The target is a flavin reductase from Pseudomonadota: MVDINAFRDGMAMLASAVTVVTTGGPHGRAGFTATAVSSVTDQPPTLLVCMNRASYAHPMFTGNGTLCVNVLASDQQSVSGLFADRNVTMDERFARVGWQTLETGSPALDDALVSFDCRIVHTADFGSHSVFFCEVEAICQGEAHDGLVYFDRAYHGVGDADVVTA

The starting design is a 68-residue minibinder: MSYYYLFDGSGNLISKGLAEDYPEVDGSIAVIANEEISEEEALRERNFYILNFGNDDTDEPIVVEVKR

Predicted structure:
Amino acid sequence: MVDINAFRDGMAMLASAVTVVTTGGPHGRAGFTATAVSSVTDQPPTLLVCMNRASYAHPMFTGNGTLCVNVLASDQQSVSGLFADRNVTMDERFARVGWQTLETGSPALDDALVSFDCRIVHTADFGSHSVFFCEVEAICQGEAHDGLVYFDRAYHGVGDADVVTA
Amino acid sequence: MSYYYLFDGSGNLISKGLAEDYPEVDGSIAVIANEEISEEEALRERNFYILNFGNDDTDEPIVVEVKR
Repeated sequence: MVDINAFRDGMAMLASAVTVVTTGGPHGRAGFTATAVSSVTDQPPTLLVCMNRASYAHPMFTGNGTLCVNVLASDQQSVSGLFADRNVTMDERFARVGWQTLETGSPALDDALVSFDCRIVHTADFGSHSVFFCEVEAICQGEAHDGLVYFDRAYHGVGDADVVTA
Repeated sequence: MSYYYLFDGSGNLISKGLAEDYPEVDGSIAVIANEEISEEEALRERNFYILNFGNDDTDEPIVVEVKR
């Protein structure tokens, strides 16, 4: 097995969009900040989300069977911090941000770059985490253009000024 | 010699010291490093772990080991 510190150091260099993944429904409303999100396929439009199974929110996600992936804009670092703050209850998190629902009941956060409203169609457990495979039911595009990225253990904003040309 | 850096759930530093003196506190997140590092570096190690593998919304203490 590879050294865990080397793995973490390597993963820190994998630039990732910062998201807030939410759920809402009969099992409750919850959300958490995540970078472990990726497209899977577009036939049908499917993404994945990795979630720590030790979270109190995990049974809310599996119970509701839906989630929304909210891709954060560069000026939403405070929203990222809010949904990673273990001292802030779920009710308080959702009281401090604007949000609406689209199709599933999972909160789509106001001002996100884009929100992917999803139904969980398959779950695979591995080690400490679940991988949720999520078919996209609706999309809400925000007006912001610059993304929030996590890279080298720090937040970065990425926009038109950062475009790399040949 | 190892050092601990203990943070609350919001990322505020609670205490630091030698790893042998590390207090286990519910709801806390500790960085334990094999050499002295800055508080800012310890905070970045904590935050990276939380964002990538984290355990939001739980009282279990988390220990992030750092080897330099």

The binder's helix lies against a site that includes the target's Phe7, Arg8, Met11, Ala12, Thr35, Tyr150, Arg153 and Tyr155, while its loops reach target Asn52 to Tyr56 and Ala84 to Asn87. All structures and binding effects here are predicted by computation, not measured in a laboratory. Each mutant is made from, and compared with, the best design so far, called the reference. Substitutions always refer to the binder.

Loop residue Thr58 hydrogen-bonds through the backbone to target Arg86. What does Thr58→Ser do? Predicted binding is stronger, and this mutant becomes the reference. Serine keeps the same bond, so the contacts do not explain the gain; shedding a methyl group may let the loop settle more easily.

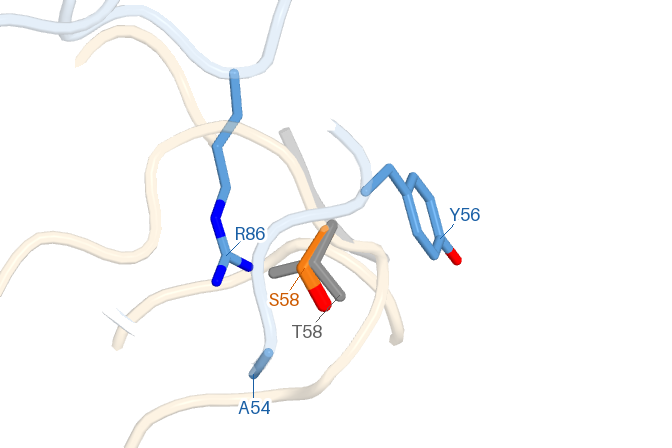
Thr58→Ser near target Ala54, Tyr56 and Arg86, with the old side chain gray, the new one orange and target residues blue. Only one of the repeated predictions is pictured each time, with dashes for its possible hydrogen bonds; some don't hold up in repeat predictions, and the text doesn't count them.

How does Asn55→Val fare, at a loop position with a backbone hydrogen bond to target Arg86? It is predicted to impair binding. Valine rests against Arg86 without that bond, and binder Gly54 loses its bond to target Asn52. A branched, nonpolar side chain probably suits this polar loop poorly.

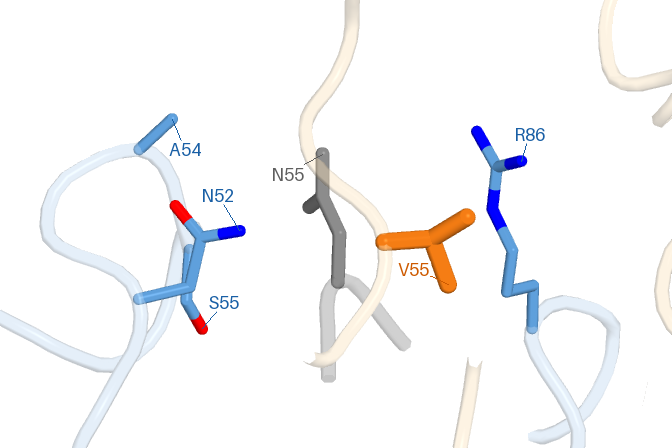
Asn55→Val with target Asn52, Ala54, Ser55 and Arg86.

Ser28, in a loop, grazes target Arg86, and Asn47, in the helix, grazes target Tyr150. What follows from Ser28→Thr + Asn47→Phe? The mutant is expected to be a much weaker binder. Thr28 stays marginal, while Phe47 presses against target Ala84, Tyr150 and Tyr155, and binder Leu51 loses contact with Tyr155. The ring may crowd its neighbor, though this pair alone cannot assign blame.

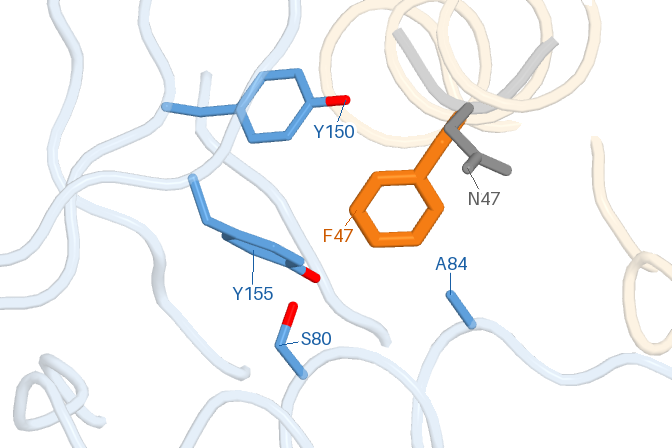
Asn47→Phe with target Ser80, Ala84, Tyr150 and Tyr155.

Helix residue Leu51 sits against target Tyr150 and Tyr155 and has a backbone hydrogen bond to Thr35. What happens with Leu51→His? Predicted binding is weaker. Histidine keeps those contacts and adds hydrogen bonds to target Ser80 and Tyr155, but these probably fail to repay the cost of shielding a polar group from water.

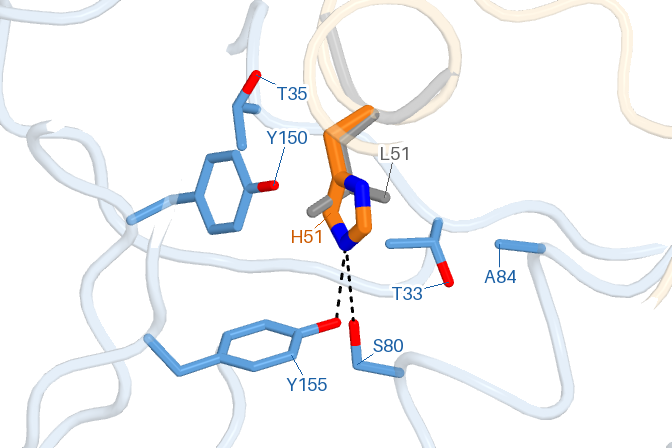
Leu51→His with target Thr35, Ser80, Tyr150 and Tyr155.

What does Ser28→Thr do alone, given serine's faint contact with target Arg86? Predicted binding is essentially unchanged, and the reference stays. Threonine makes just as little contact, which points to Asn47→Phe as the likely cause of the earlier large loss.

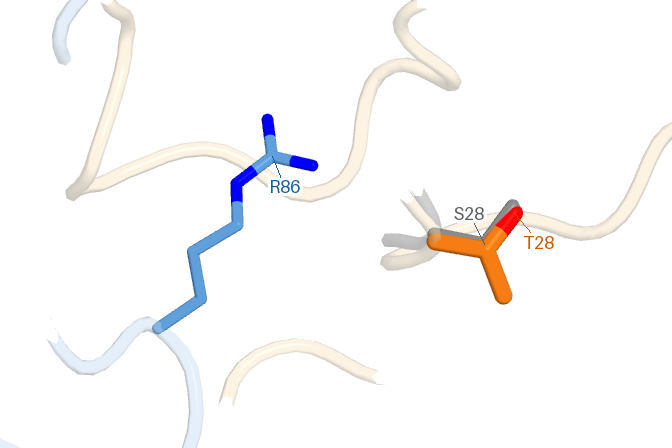
Ser28→Thr beside target Arg86.

And Leu51→Gln, again replacing the leucine that lies against the target's tyrosine pair? This is predicted to impair binding severely. Glutamine also hydrogen-bonds to target Ser80 and Tyr155, but no longer packs against Tyr155. Both replacements suggest that nonpolar fit matters more here than added hydrogen bonds.

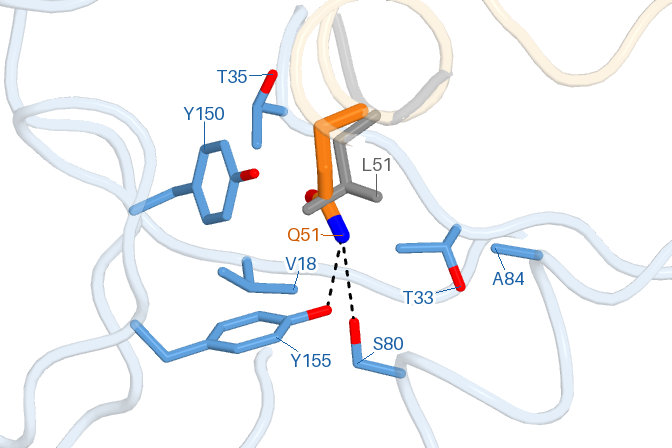
Leu51→Gln with target Thr35, Ser80, Tyr150 and Tyr155.

Loop residue Gly27 makes a backbone hydrogen bond to target Arg86. What is the effect of Gly27→Glu? A weaker binder is expected. Despite its opposite charge, glutamate only skims the arginine, and the bond is gone. The loop may need a backbone shape that glycine adopts most easily.

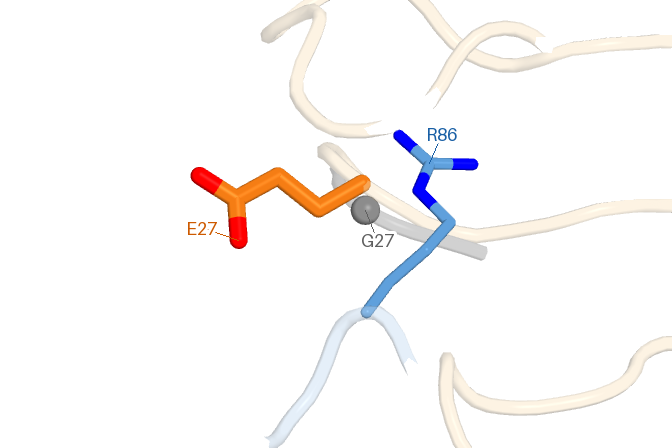
Gly27→Glu beside target Arg86.

Helix residue Arg44 leans on target Arg153, while loop residue Asp56 touches target Ala84 and forms a salt bridge with Arg93. What comes of Arg44→Lys + Asp56→Ser? Together they are predicted to improve binding, and both enter the reference. Lys44 still meets Arg153. Ser56 gives up the salt bridge but hydrogen-bonds to Arg93 and the backbone of target Phe83, while binder Asn55 and Asp57 gain bonds to target Arg86 and Ser55, respectively. A better-seated loop is plausible, but neither substitution is tested alone.

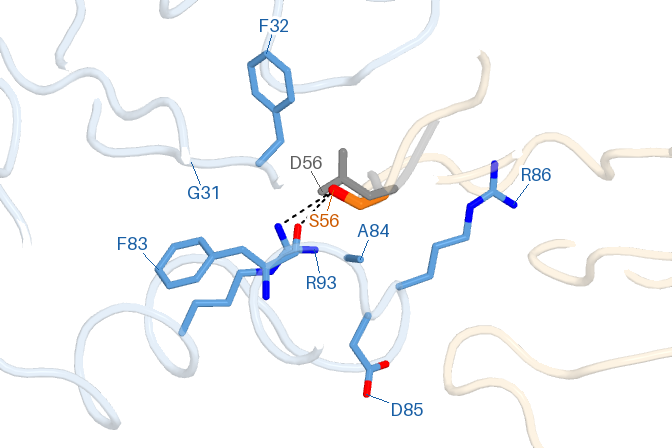
Asp56→Ser with target Phe83, Ala84, Arg86 and Arg93.

Strand residue Val66 has only slight contact with target Asn5. How does Val66→Lys compare? Predicted binding is weaker. Lysine is equally peripheral, yet binder Gly27 and Gly54 lose their hydrogen bonds to the target. Valine favors strands, so the effect may travel through the binder's fold.

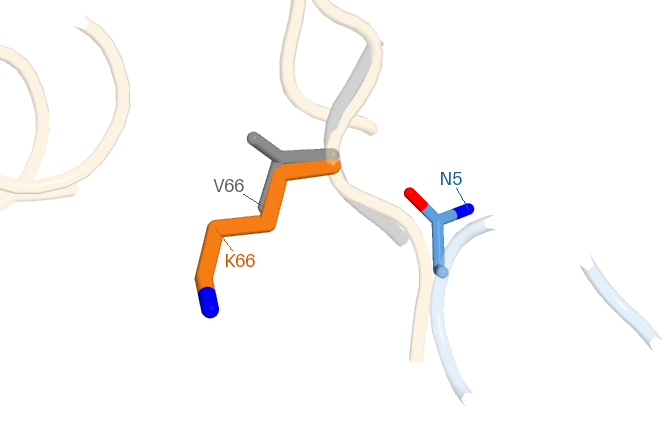
Val66→Lys beside target Asn5.

What about Glu60→Trp, where the loop glutamate has a backbone hydrogen bond to target Arg86? The mutant is expected to be a far weaker binder. Tryptophan finds no stable partner, and binder Gly27 and Ile29 also let go of Arg86. Exchanging an acid for a bulky ring probably disrupts the arrangement around that arginine.

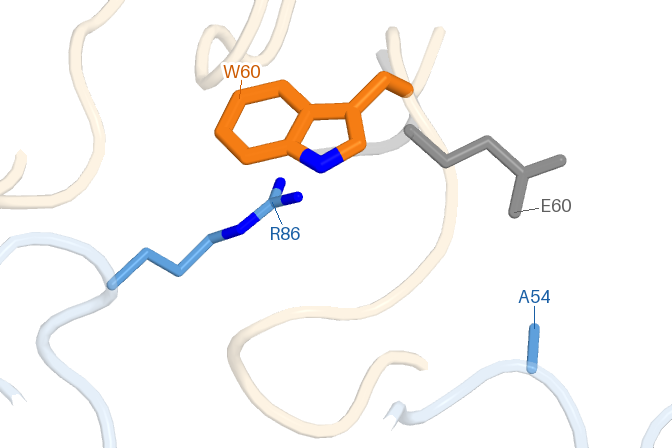
Glu60→Trp near target Ala54 and Arg86.

Helix residue Ile50 just brushes target Ala84. What does Ile50→Leu change? Predicted binding is stronger, and the leucine is carried into the reference. It now packs against Ala84, probably because branching farther from the backbone reaches this small nonpolar surface better. Leucine also tends to suit helices.

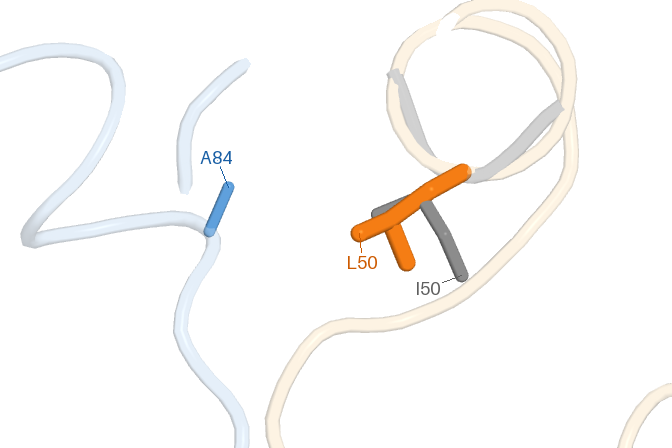
Ile50→Leu beside target Ala84.

Leu50 rests on target Ala84, and loop residue Gly54 has a backbone hydrogen bond to target Asn52. What results from Leu50→Asn + Gly54→Ala? The pair is predicted to impair binding. Asn50 trades nonpolar packing for a hydrogen bond to the Ala84 backbone, and the new alanine hardly meets target Asn52. Either loss could be responsible.

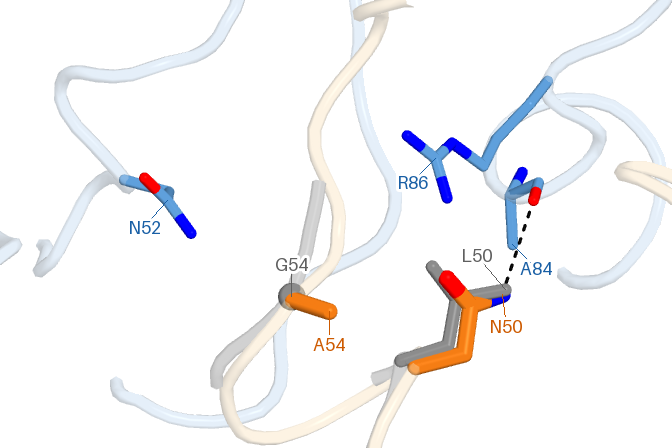
Leu50→Asn + Gly54→Ala with target Asn52, Ala84 and Arg86.

In the helix, Glu45 forms a salt bridge with target Arg153 while lying near the like-charged Asp9, and Phe48 nestles among target Arg8, Met11, Ala12, Tyr150 and Arg153. How does Glu45→Val + Phe48→Arg turn out? Predicted binding is much weaker. Val45 makes no lasting contact. Arg48 gains a salt bridge with Asp9 but leaves Arg8, Met11 and Tyr150. The new charge pair probably cannot replace both the ring's packing and the old salt bridge, whose separate contributions are unknown.

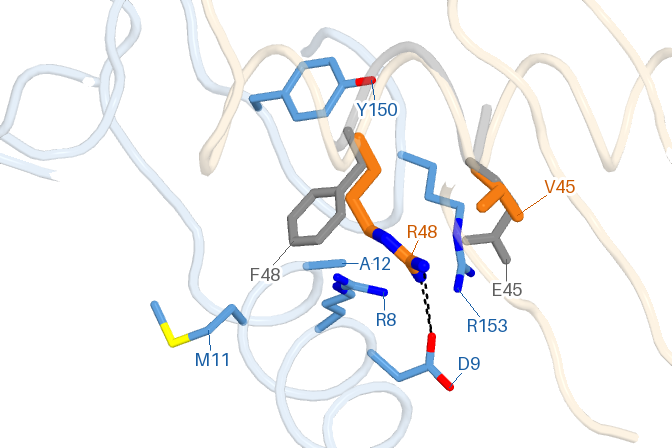
Glu45→Val + Phe48→Arg with target Arg8, Asp9, Met11, Ala12, Tyr150 and Arg153.

Loop residue Gly9 bonds backbone to backbone with target Arg86. What does Gly9→Lys bring? It is expected to give a weaker binder. Lysine keeps the bond and lies against target Arg86 and Asn87, but binder Ser10 and Ser58 lose bonds to Asn87 and Arg86, respectively. Added bulk and positive charge beside the arginine may be the cause.

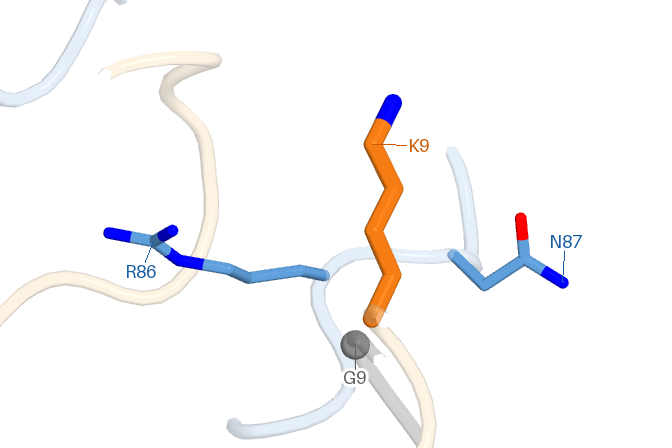
Gly9→Lys with target Arg86 and Asn87.

Near the binder's end, Lys67 contacts target Asn5 through packing and a backbone hydrogen bond. Where does Lys67→His leave the design? Predicted binding is weaker. Histidine preserves both interactions, so the contacts offer no clear explanation.

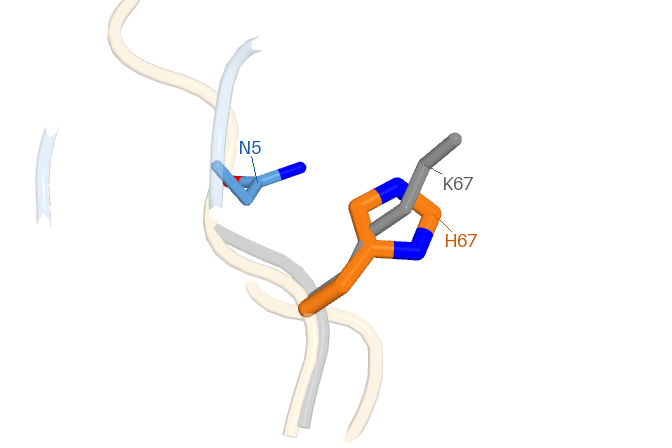
Lys67→His beside target Asn5.

Helix residue Phe53 lies against target Phe7, with backbone hydrogen bonds to target Asn52 and His129, and strand residue Glu65 has a backbone bond to target Arg8. What is the outcome of Phe53→Asp + Glu65→Tyr? They are predicted to impair binding greatly. Asp53 keeps the backbone bonds and forms a salt bridge with Arg8, but abandons Phe7. Tyr65 loses the Arg8 bond and only grazes target Asn5. Lost aromatic packing is a likely contributor, though neither change is isolated.

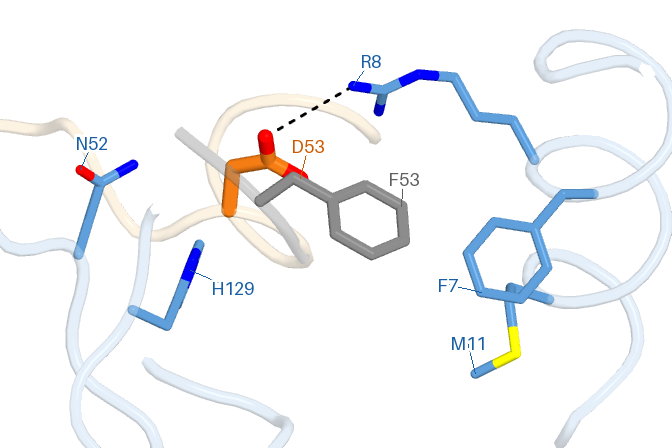
Phe53→Asp with target Phe7, Arg8, Met11, Asn52 and His129.

How does Gly27→Asp behave in place of the glycine whose backbone bonds to target Arg86? Predicted binding is weaker. Like glutamate, aspartate loses the bond and scarcely reaches the arginine, reinforcing the idea that backbone shape counts for more than charge here.

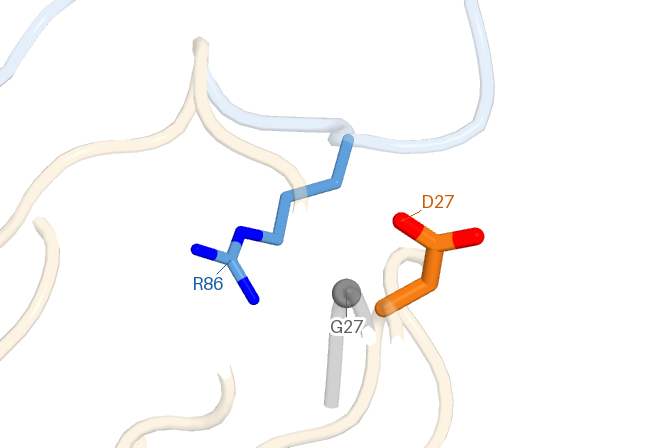
Gly27→Asp beside target Arg86.

What does Gly54→Asn do, where glycine's backbone hydrogen-bonds to target Asn52? The mutant is expected to be a weaker binder. The new side chain bonds to target Asn52, but the backbone bond disappears, and binder Asn55 loses its packing on target Asn52 and Ser55. As the alanine mutant hinted, this turn out of the helix may need glycine's flexibility.

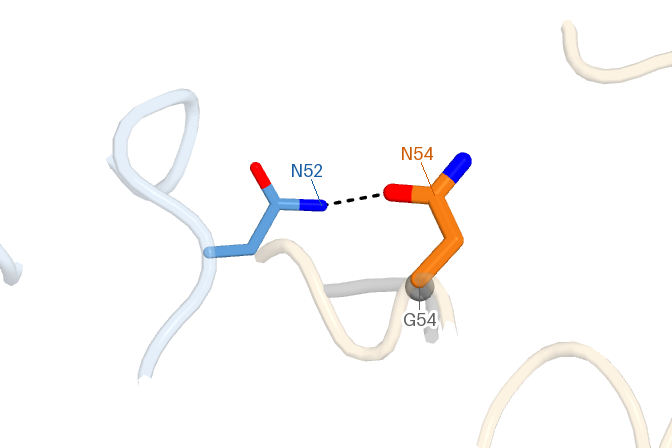
Gly54→Asn beside target Asn52.

The best design overall carries Arg44→Lys + Ile50→Leu + Asp56→Ser + Thr58→Ser. Its modelled interface is confident, and its predicted binding is much stronger than that of the starting design.

Its sequence is: MSYYYLFDGSGNLISKGLAEDYPEVDGSIAVIANEEISEEEALKERNFYLLNFGNSDSDEPIVVEVKR

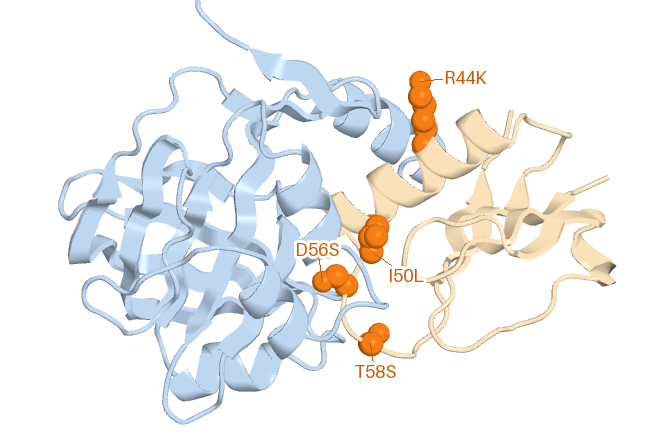
The final complex, with the target pale blue, the binder pale orange and side chains that differ from the start as orange spheres.

Against this target, the predictions favor a largely nonpolar helix face flanked by compact, polar loops. On the helix, that means leucine at 50 against target Ala84 and at 51 by the target's tyrosines. Judging from paired substitutions, it also means phenylalanine at 48 and 53 over the patch around target Phe7, Met11 and Tyr150, with Glu45 facing target Arg153.

In the loops, the predictions favor glycine at 9, 27 and 54, asparagine at 55, serine at 58 and glutamate at 60, preserving hydrogen bonds to target Arg86 and Asn52. Ser56 and Lys44 are supported only as a pair. Val66 and Lys67 are best kept, while position 28 accepts serine or threonine. The changes to avoid are bulky rings at 47 or 60, side chains on those glycines, and trading nonpolar packing for a new hydrogen bond or salt bridge.